Interviewer: An arginine on one of the target's helices stands out at this site, with a charge at its tip and a long stem that other side chains can lie against. The target is a plasmid stabilization system protein from Methanomicrobiaceae, and its partner is an 83-residue minibinder.

The target's sequence is: MSYRVFFSATARREITRIPRDDALRIGEALVSLAGETDPKRQVKRVQGGQNPPFYSLRVGEYRAILTIVDDVMVIHVIEVGHRRTVYRKY

The starting binder is: MELFTEEELELLEKVADKILKEKDKEKAFEKLVSYAAFLRKFMGASPKAIEQFLEIVAENARKHGYSDEDIEELLRRIREAVQ

Computed backbone of the complex, before any changes:
């Protein structure tokens, strides 16, 4: 049983602007995360008191910012980008 | 994208191989189906590019010892998911 992965409109646009080989690796990492029994153990909690909490998945120089909702087994990808750009916001 | 480049195909082979190391067949298949949907729906891979991925998946599944019957079922599930 796996988590379902959904992308925000922002994350969908960002994926198209990332080099294609990096986007392929990001997709693989998200699919792998969705298959974990406890995906929260594979990601770092982002500071800032968001509700629901945000998490960061590292893929090379890129980061995917996520929410993880266990009771409906959903991972929402809020945004994706180069680590320098993403972490300036959080 | 109309077709994957050779470099992208090499990466996709590594992705398929990694997923197929999963011992639970249904988990491995579910990951491949989800990944193909990501390629089609979020990366904009054309139907022809998806067929390139399906060839990679079939070849790697054979290397991992899956039967022709299992492989045909996997490809059918992928094709349904990417419509």
């Amino acid at each position: 049983m796996s988590y379902r992965v959904f992308f925000s409109a922002t994350a969908r646009r960002e994926i198209t602007r990332i080099p294609r080989d990096d986007a392929l690796r990001i997709g693989e990492a998200l699919v792998s995360l969705a298959g974990e029994t406890d995906p929260k153990r594979q990601v770092k909690r982002v500071q800032g008191g968001q509700n629901p909490p945000f998490y960061s998945l590292r893929v090379g120089e890129y980061r995917a910012i996520l929410t993880i909702v266990d009771d409906v087994m959903v991972i929402h990808v809020i945004e994706v980008g180069h680590r320098r750009t993403v972490y300036r916001k959080y | 994208m109309e077709l994957f480049t050779e470099e992208e195909l090499e990466l996709l082979e590594k992705v398929a191989d990694k997923i197929l190391k999963e011992k639970d067949k249904e988990k491995a298949f579910e990951k491949l189906v989800s990944y193909a949907a990501f390629l089609r729906k979020f990366m904009g891979a054309s139907p022809k590019a998806i067929e390139q991925f399906l060839e990679i998946v079939a070849e790697n599944a054979r290397k991992h010892g899956y039967s022709d019957e299992d492989i045909e079922e996997l490809l059918r599930r992928i094709r349904e998911a990417v419509q």

How do the two meet?

Designer: The structures and the changes in binding discussed here are all computed, and none is measured. That arginine is the target's R20. The binder's first helix runs along target R20, D21, L24, R25 and E28, while its second covers F7, R12, A23, G27 and V31. Each step edits the current lead, which at first is the starting binder, and is compared with it.

Interviewer: In the binder's second helix, K31 rests against target V31. Is there any binding benefit from K31→W?

Designer: None. It's predicted to be a serious liability. Tryptophan keeps the V31 contact and reaches target G35, but binder K18 stops packing against target E28. The bulky ring may disturb the fit nearby, though the contacts don't explain so large a loss.

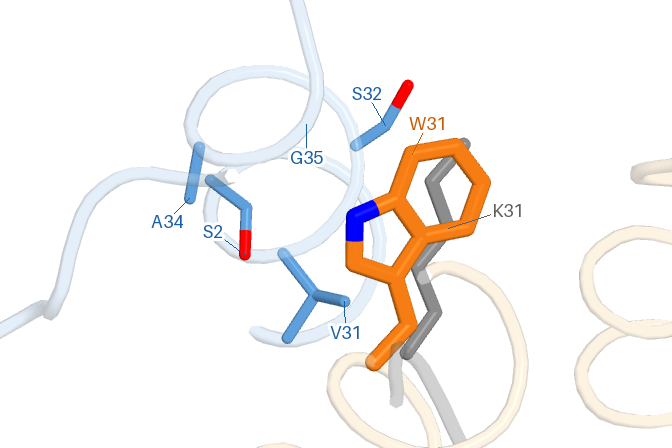
K31→W near target V31 and G35, with the old side chain in gray, the new one in orange and target residues in blue. Throughout, dashed lines are the polar contacts of just the one model drawn; the text follows the consensus of the predictions, so the two can differ.

Interviewer: Binder K18, in the first helix, lies against target E28 and forms a salt bridge with it. Assess whether K18→H damages binding.

Designer: It does; predicted binding suffers. Histidine offers E28 a hydrogen bond, but the packing and the salt bridge go. Being shorter and mostly uncharged, it is probably a poorer partner for a carboxylate.

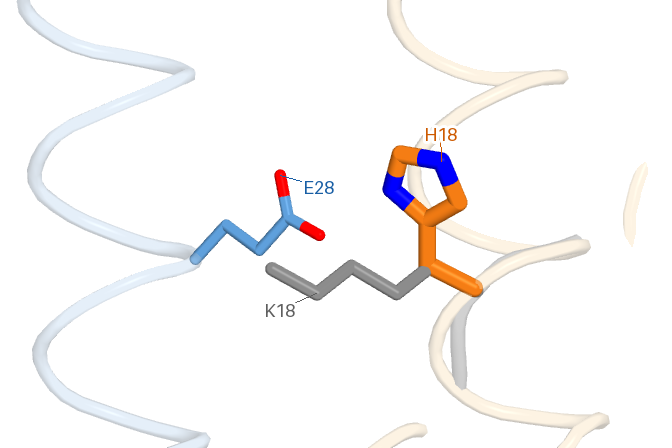
K18→H beside target E28.

Interviewer: On the same helix, binder L12 touches target L24. After L12→Q, how well does this binder bind?

Designer: Probably less well than before. Glutamine makes no lasting contact with the target, and the binder settles in a different pose. The leucine pair likely helps hold the helix in place, a job for which a polar amide is badly suited.

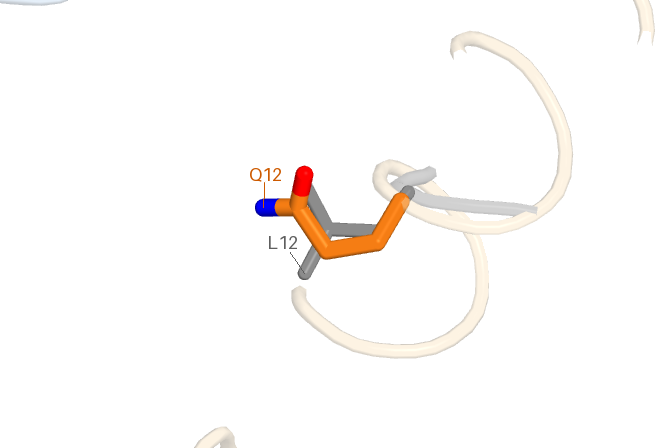
L12→Q, with the old and new binders superimposed.

Interviewer: Binder E8, also in the first helix, packs against target R20 and L24 and has a salt bridge to R20. Predict the direction in which E8→M shifts affinity.

Designer: Downward; affinity likely drops sharply. The binder adopts another pose, with the methionine against target F6 and H76. Methionine has the length for packing but no charge, which suggests that the pairing with R20 helps locate the binder.

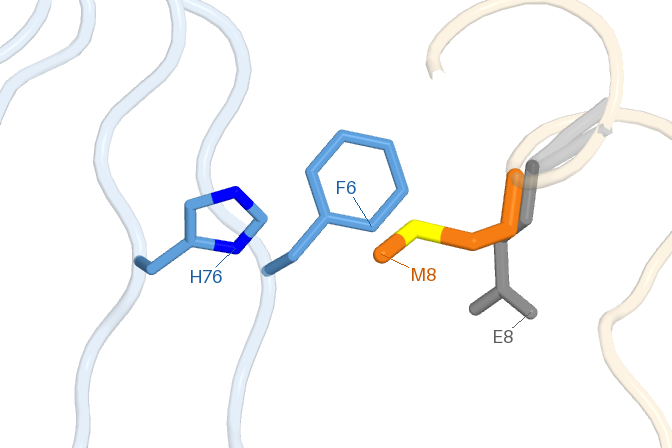
E8→M with target F6 and H76, the two binders superimposed.

Interviewer: In the second helix, binder F42 sits against target F7 and R12. If the F42→R variant were made, would it lose grip on the target?

Designer: Yes, its grip is expected to loosen. The pose changes, and the arginine ends up against target F54. A positive charge is plausibly unwelcome between an aromatic ring and the target's own arginine.

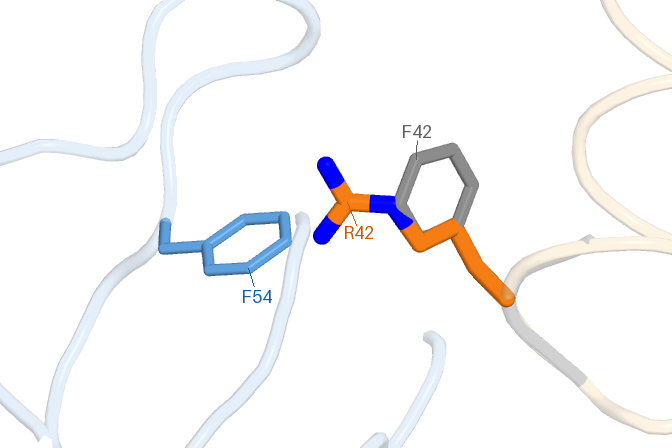
F42→R with target F54, the two binders superimposed.

Interviewer: Back to binder E8, with its contacts to target R20 and L24. Any binding benefit from E8→K?

Designer: None. The prediction makes it a major liability, and no reliable pose emerges. With no new contacts to read, I can only infer that losing the salt bridge and facing R20 with a like charge disrupts the docking.

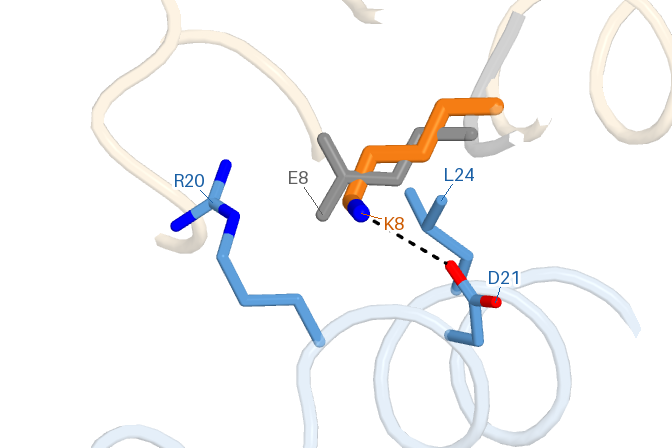
E8→K near target R20, D21 and L24.

Interviewer: Assess whether E8→I, replacing that same partner of R20 and L24, damages binding.

Designer: It does; computed binding suffers badly, and the binder's placement is again uncertain. Isoleucine might suit L24, but it can't pair with R20. Methionine, lysine and isoleucine all lack the negative charge, so that is the likeliest common cause.

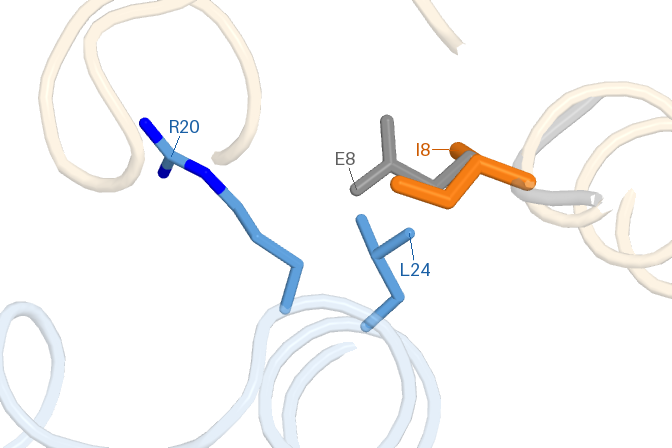
E8→I near target R20 and L24.

Interviewer: Binder L11, in the first helix, nestles among target D21, L24 and R25. After L11→W, how well does this binder bind?

Designer: Probably about as well as before, but in a different pose, with tryptophan against target R4, F6 and V74. That gives no evidence that the original spot accepts a large ring. The edit isn't kept.

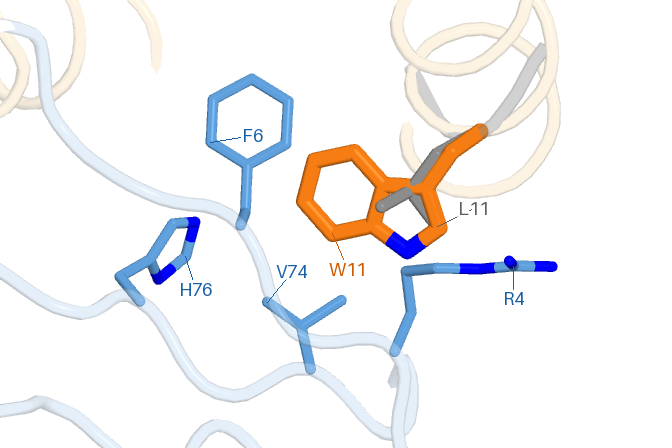
L11→W with target R4, F6, V74 and H76, the two binders superimposed.

Interviewer: Take the same leucine, against D21, L24 and R25. Predict the direction in which L11→A shifts affinity.

Designer: Downward; affinity likely drops. Alanine only grazes D21 and L24. Binder F42 picks up target I15, but binder M43 loses its packing against R20 and L24. A methyl group seems too small to fill this space, and the interface may shift in response.

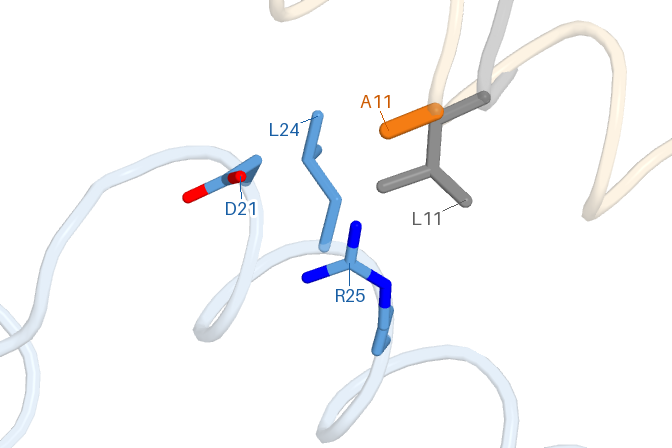
L11→A near target D21, L24 and R25.

Interviewer: Binder K18 still has its packing and salt bridge with target E28. If the K18→Q variant were made, would it lose grip?

Designer: Yes, its modelled grip loosens a great deal. Neutral glutamine hardly reaches E28. Histidine at least makes a hydrogen bond and costs less, so the two results suggest that this position needs to engage E28, preferably with a positive charge.

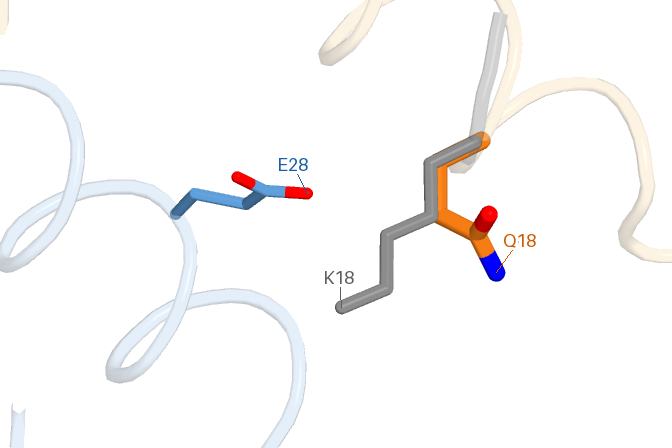
K18→Q beside target E28.

Interviewer: Binder M43, in the second helix, lies across target R20, A23 and L24. Any binding benefit from M43→E?

Designer: None. It's a large predicted liability, with no trustworthy pose. Glutamate might look like a partner for R20, but methionine covers a mostly nonpolar patch here. Burying a carboxylate against alanine and leucine is probably costly.

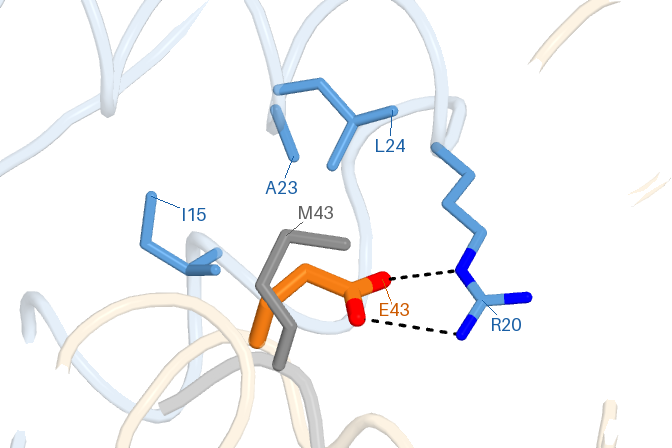
M43→E near target I15, R20, A23 and L24.

Interviewer: In the binder's opening loop, L3 just brushes target R20. Assess whether L3→K damages binding.

Designer: It doesn't; predicted binding improves, and this variant becomes the current lead. Lysine also only brushes R20, so the contacts don't account for the gain. An exposed position may simply suit a charged side chain better than an oily one.

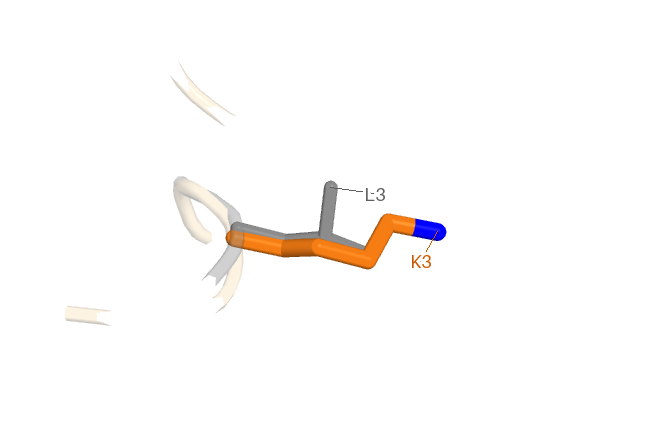
L3→K in the binder's opening loop.

Interviewer: In that loop, binder M1 leans on target R20. After M1→D, how well does this binder bind?

Designer: Probably less well than the current lead. Aspartate holds no steady contact with the target, despite being opposite in charge to R20. Methionine presumably contributes by lying along the arginine, which a short acid on a free chain end does poorly.

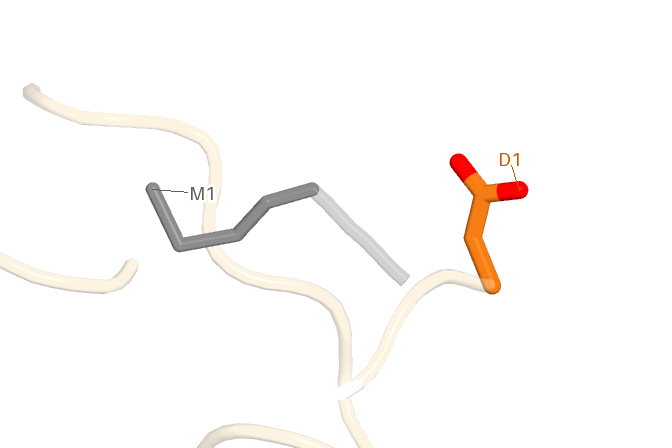
M1→D, with the old and new binders superimposed.

Interviewer: The current lead has K3, in faint contact with target R20. Predict the direction in which K3→R shifts affinity.

Designer: Neither direction; affinity is likely about unchanged. A backbone hydrogen bond to R20 appears, without any clear predicted gain. Either long, basic side chain seems acceptable here, and lysine stays.

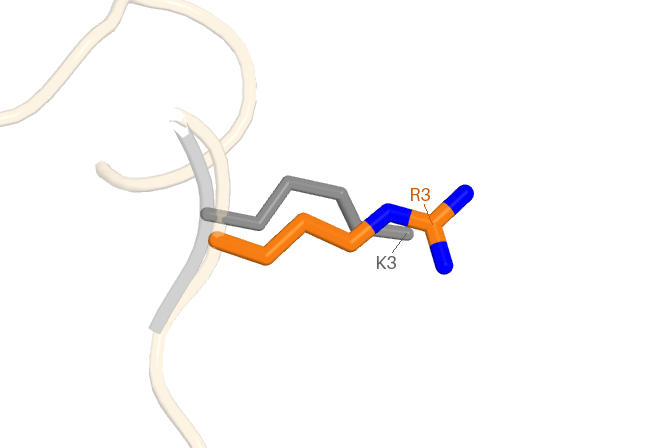
K3→R in the binder's opening loop.

Interviewer: Binder F42 still rests on target F7 and R12. If the F42→R variant were made from the current lead, with K3 present, would it lose grip?

Designer: Yes, its predicted grip loosens severely. Once more the pose changes and the arginine lands on target F54. Seeing this in both backgrounds strengthens the inference that the patch at F7 and R12 disfavors a positive side chain.

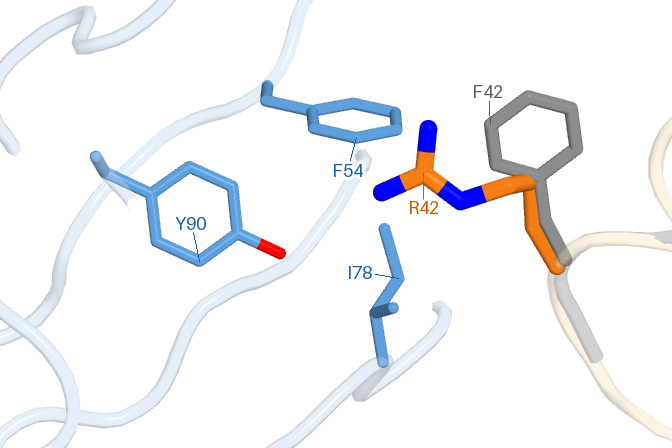
F42→R with target F54, I78 and Y90, the two binders superimposed.

Interviewer: Binder E7, in the first helix, has no stable contact with the target. Any binding benefit from E7→K?

Designer: Yes, a predicted benefit, and it joins K3 in the current lead. The lysine shows no stable contact at this step either, so the reason is uncertain. Target D21 lies along this helix, and reversing the charge may improve the electrostatics at a distance.

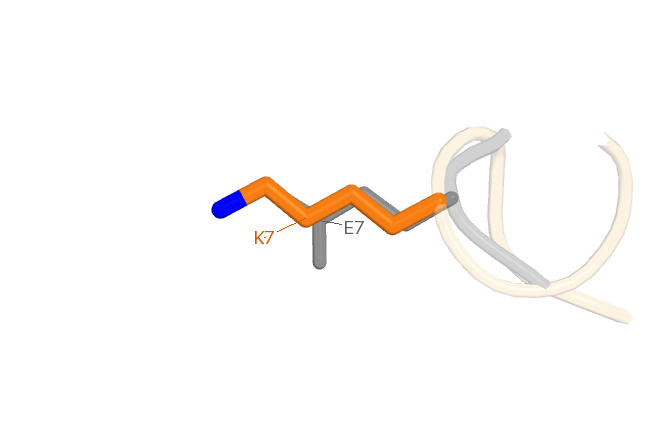
E7→K in the binder's first helix.

Interviewer: Binder K31 still touches target V31. Assess whether K31→E damages binding.

Designer: It does; modelled binding suffers. Glutamate keeps the V31 contact, binder S34 gains one there, and binder K27 packs against target G35 and hydrogen bonds to its backbone. However, binder K18 loses its packing against target E28, as with tryptophan. Both replacements also remove a positive charge, perhaps useful near E28, but the contacts don't settle the cause.

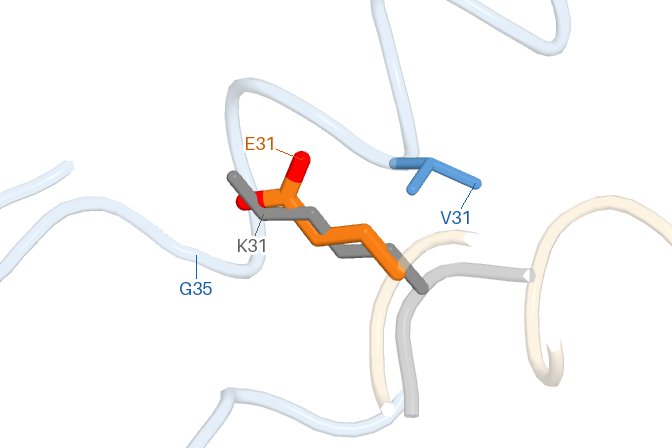
K31→E near target V31 and G35.

Interviewer: Return to binder F42, against target F7 and R12. After F42→I, how well does this binder bind?

Designer: Probably better than before, and the edit is carried into the current lead. Isoleucine keeps both contacts and adds target I15. Unlike arginine it is nonpolar, and its branched shape may fit more snugly than a flat ring. Binder K18 loses its packing against E28 here too, so that loss alone is a weak explanation for the K31 results.

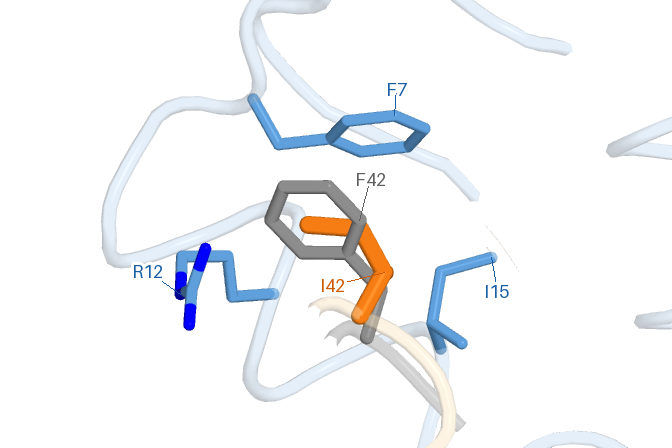
F42→I among target F7, R12 and I15.

Interviewer: Binder K27, in the second helix, skims target G35. Predict the direction in which K27→N shifts affinity.

Designer: Neither direction; affinity likely stays much the same. Asparagine makes only glancing contact with target S2 and G35. This looks like an edge position where either polar side chain serves, and the current lead keeps lysine.

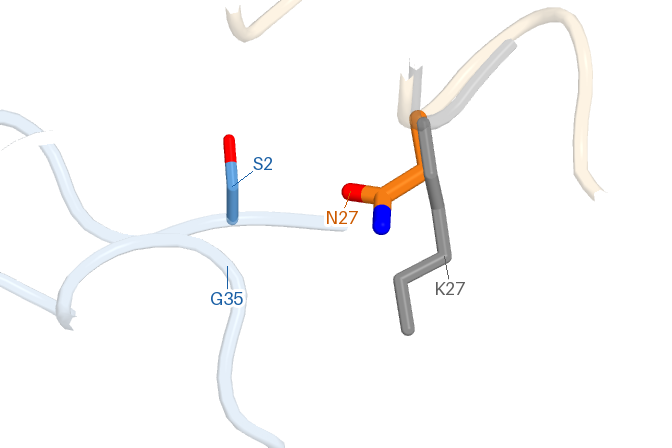
K27→N near target S2 and G35.

Interviewer: Which design comes out best overall?

Designer: The one carrying L3→K, E7→K and F42→I. It is predicted to bind far better than the starting binder, and its modelled interface is a confident one.

Its sequence is: MEKFTEKELELLEKVADKILKEKDKEKAFEKLVSYAAFLRKIMGASPKAIEQFLEIVAENARKHGYSDEDIEELLRRIREAVQ

In this complex, binder K7 forms a salt bridge with target D21, which fits the electrostatic explanation, though it wasn't evident when the edit was introduced. Binder K3 has a backbone hydrogen bond to R20, so that bond doesn't require arginine. Binder K41 makes a backbone hydrogen bond with target R12, and K18 retains its salt bridge to E28.

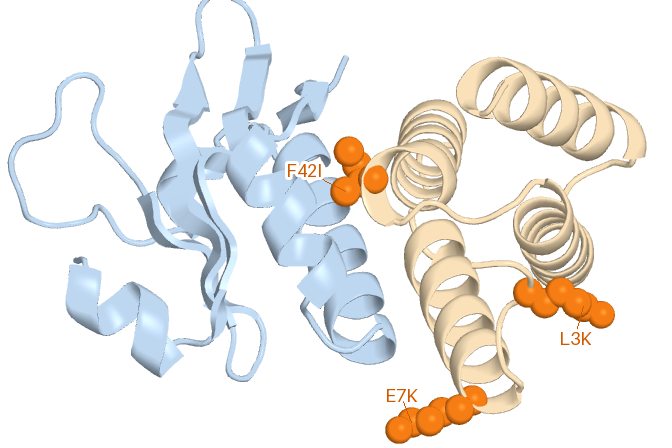
The whole final complex, with the target in pale blue, the binder in pale orange and the side chains that differ from the start as orange spheres.

Interviewer: So what does this target want from a binder?

Designer: The predictions favor a nonpolar center with matched charges at either end. On the binder, that means glutamate at 8 for target R20 and lysine at 18 for target E28. Between them, they favor leucines at 11 and 12 against target L24, with methionine at 43 covering R20, A23 and L24. At 42, isoleucine is preferred for the patch of F7, R12 and I15. Binder Y35 and F38 lie over target G27, with Y35 hydrogen bonding to the backbone of L24, but neither is edited, so their importance is inferred only from structure.

Around the edge, the predictions favor methionine at binder position 1, lysine or arginine at 3, and lysine at 7 and 31, while 27 tolerates asparagine. They argue against removing the charge at 8 or 18, shrinking 11 to alanine, making 12 polar, or putting arginine at 42 or glutamate at 43. They also give no support to adding an acid merely because R20 is close: it is favored at 8, but at 1 and 43 methionine does better.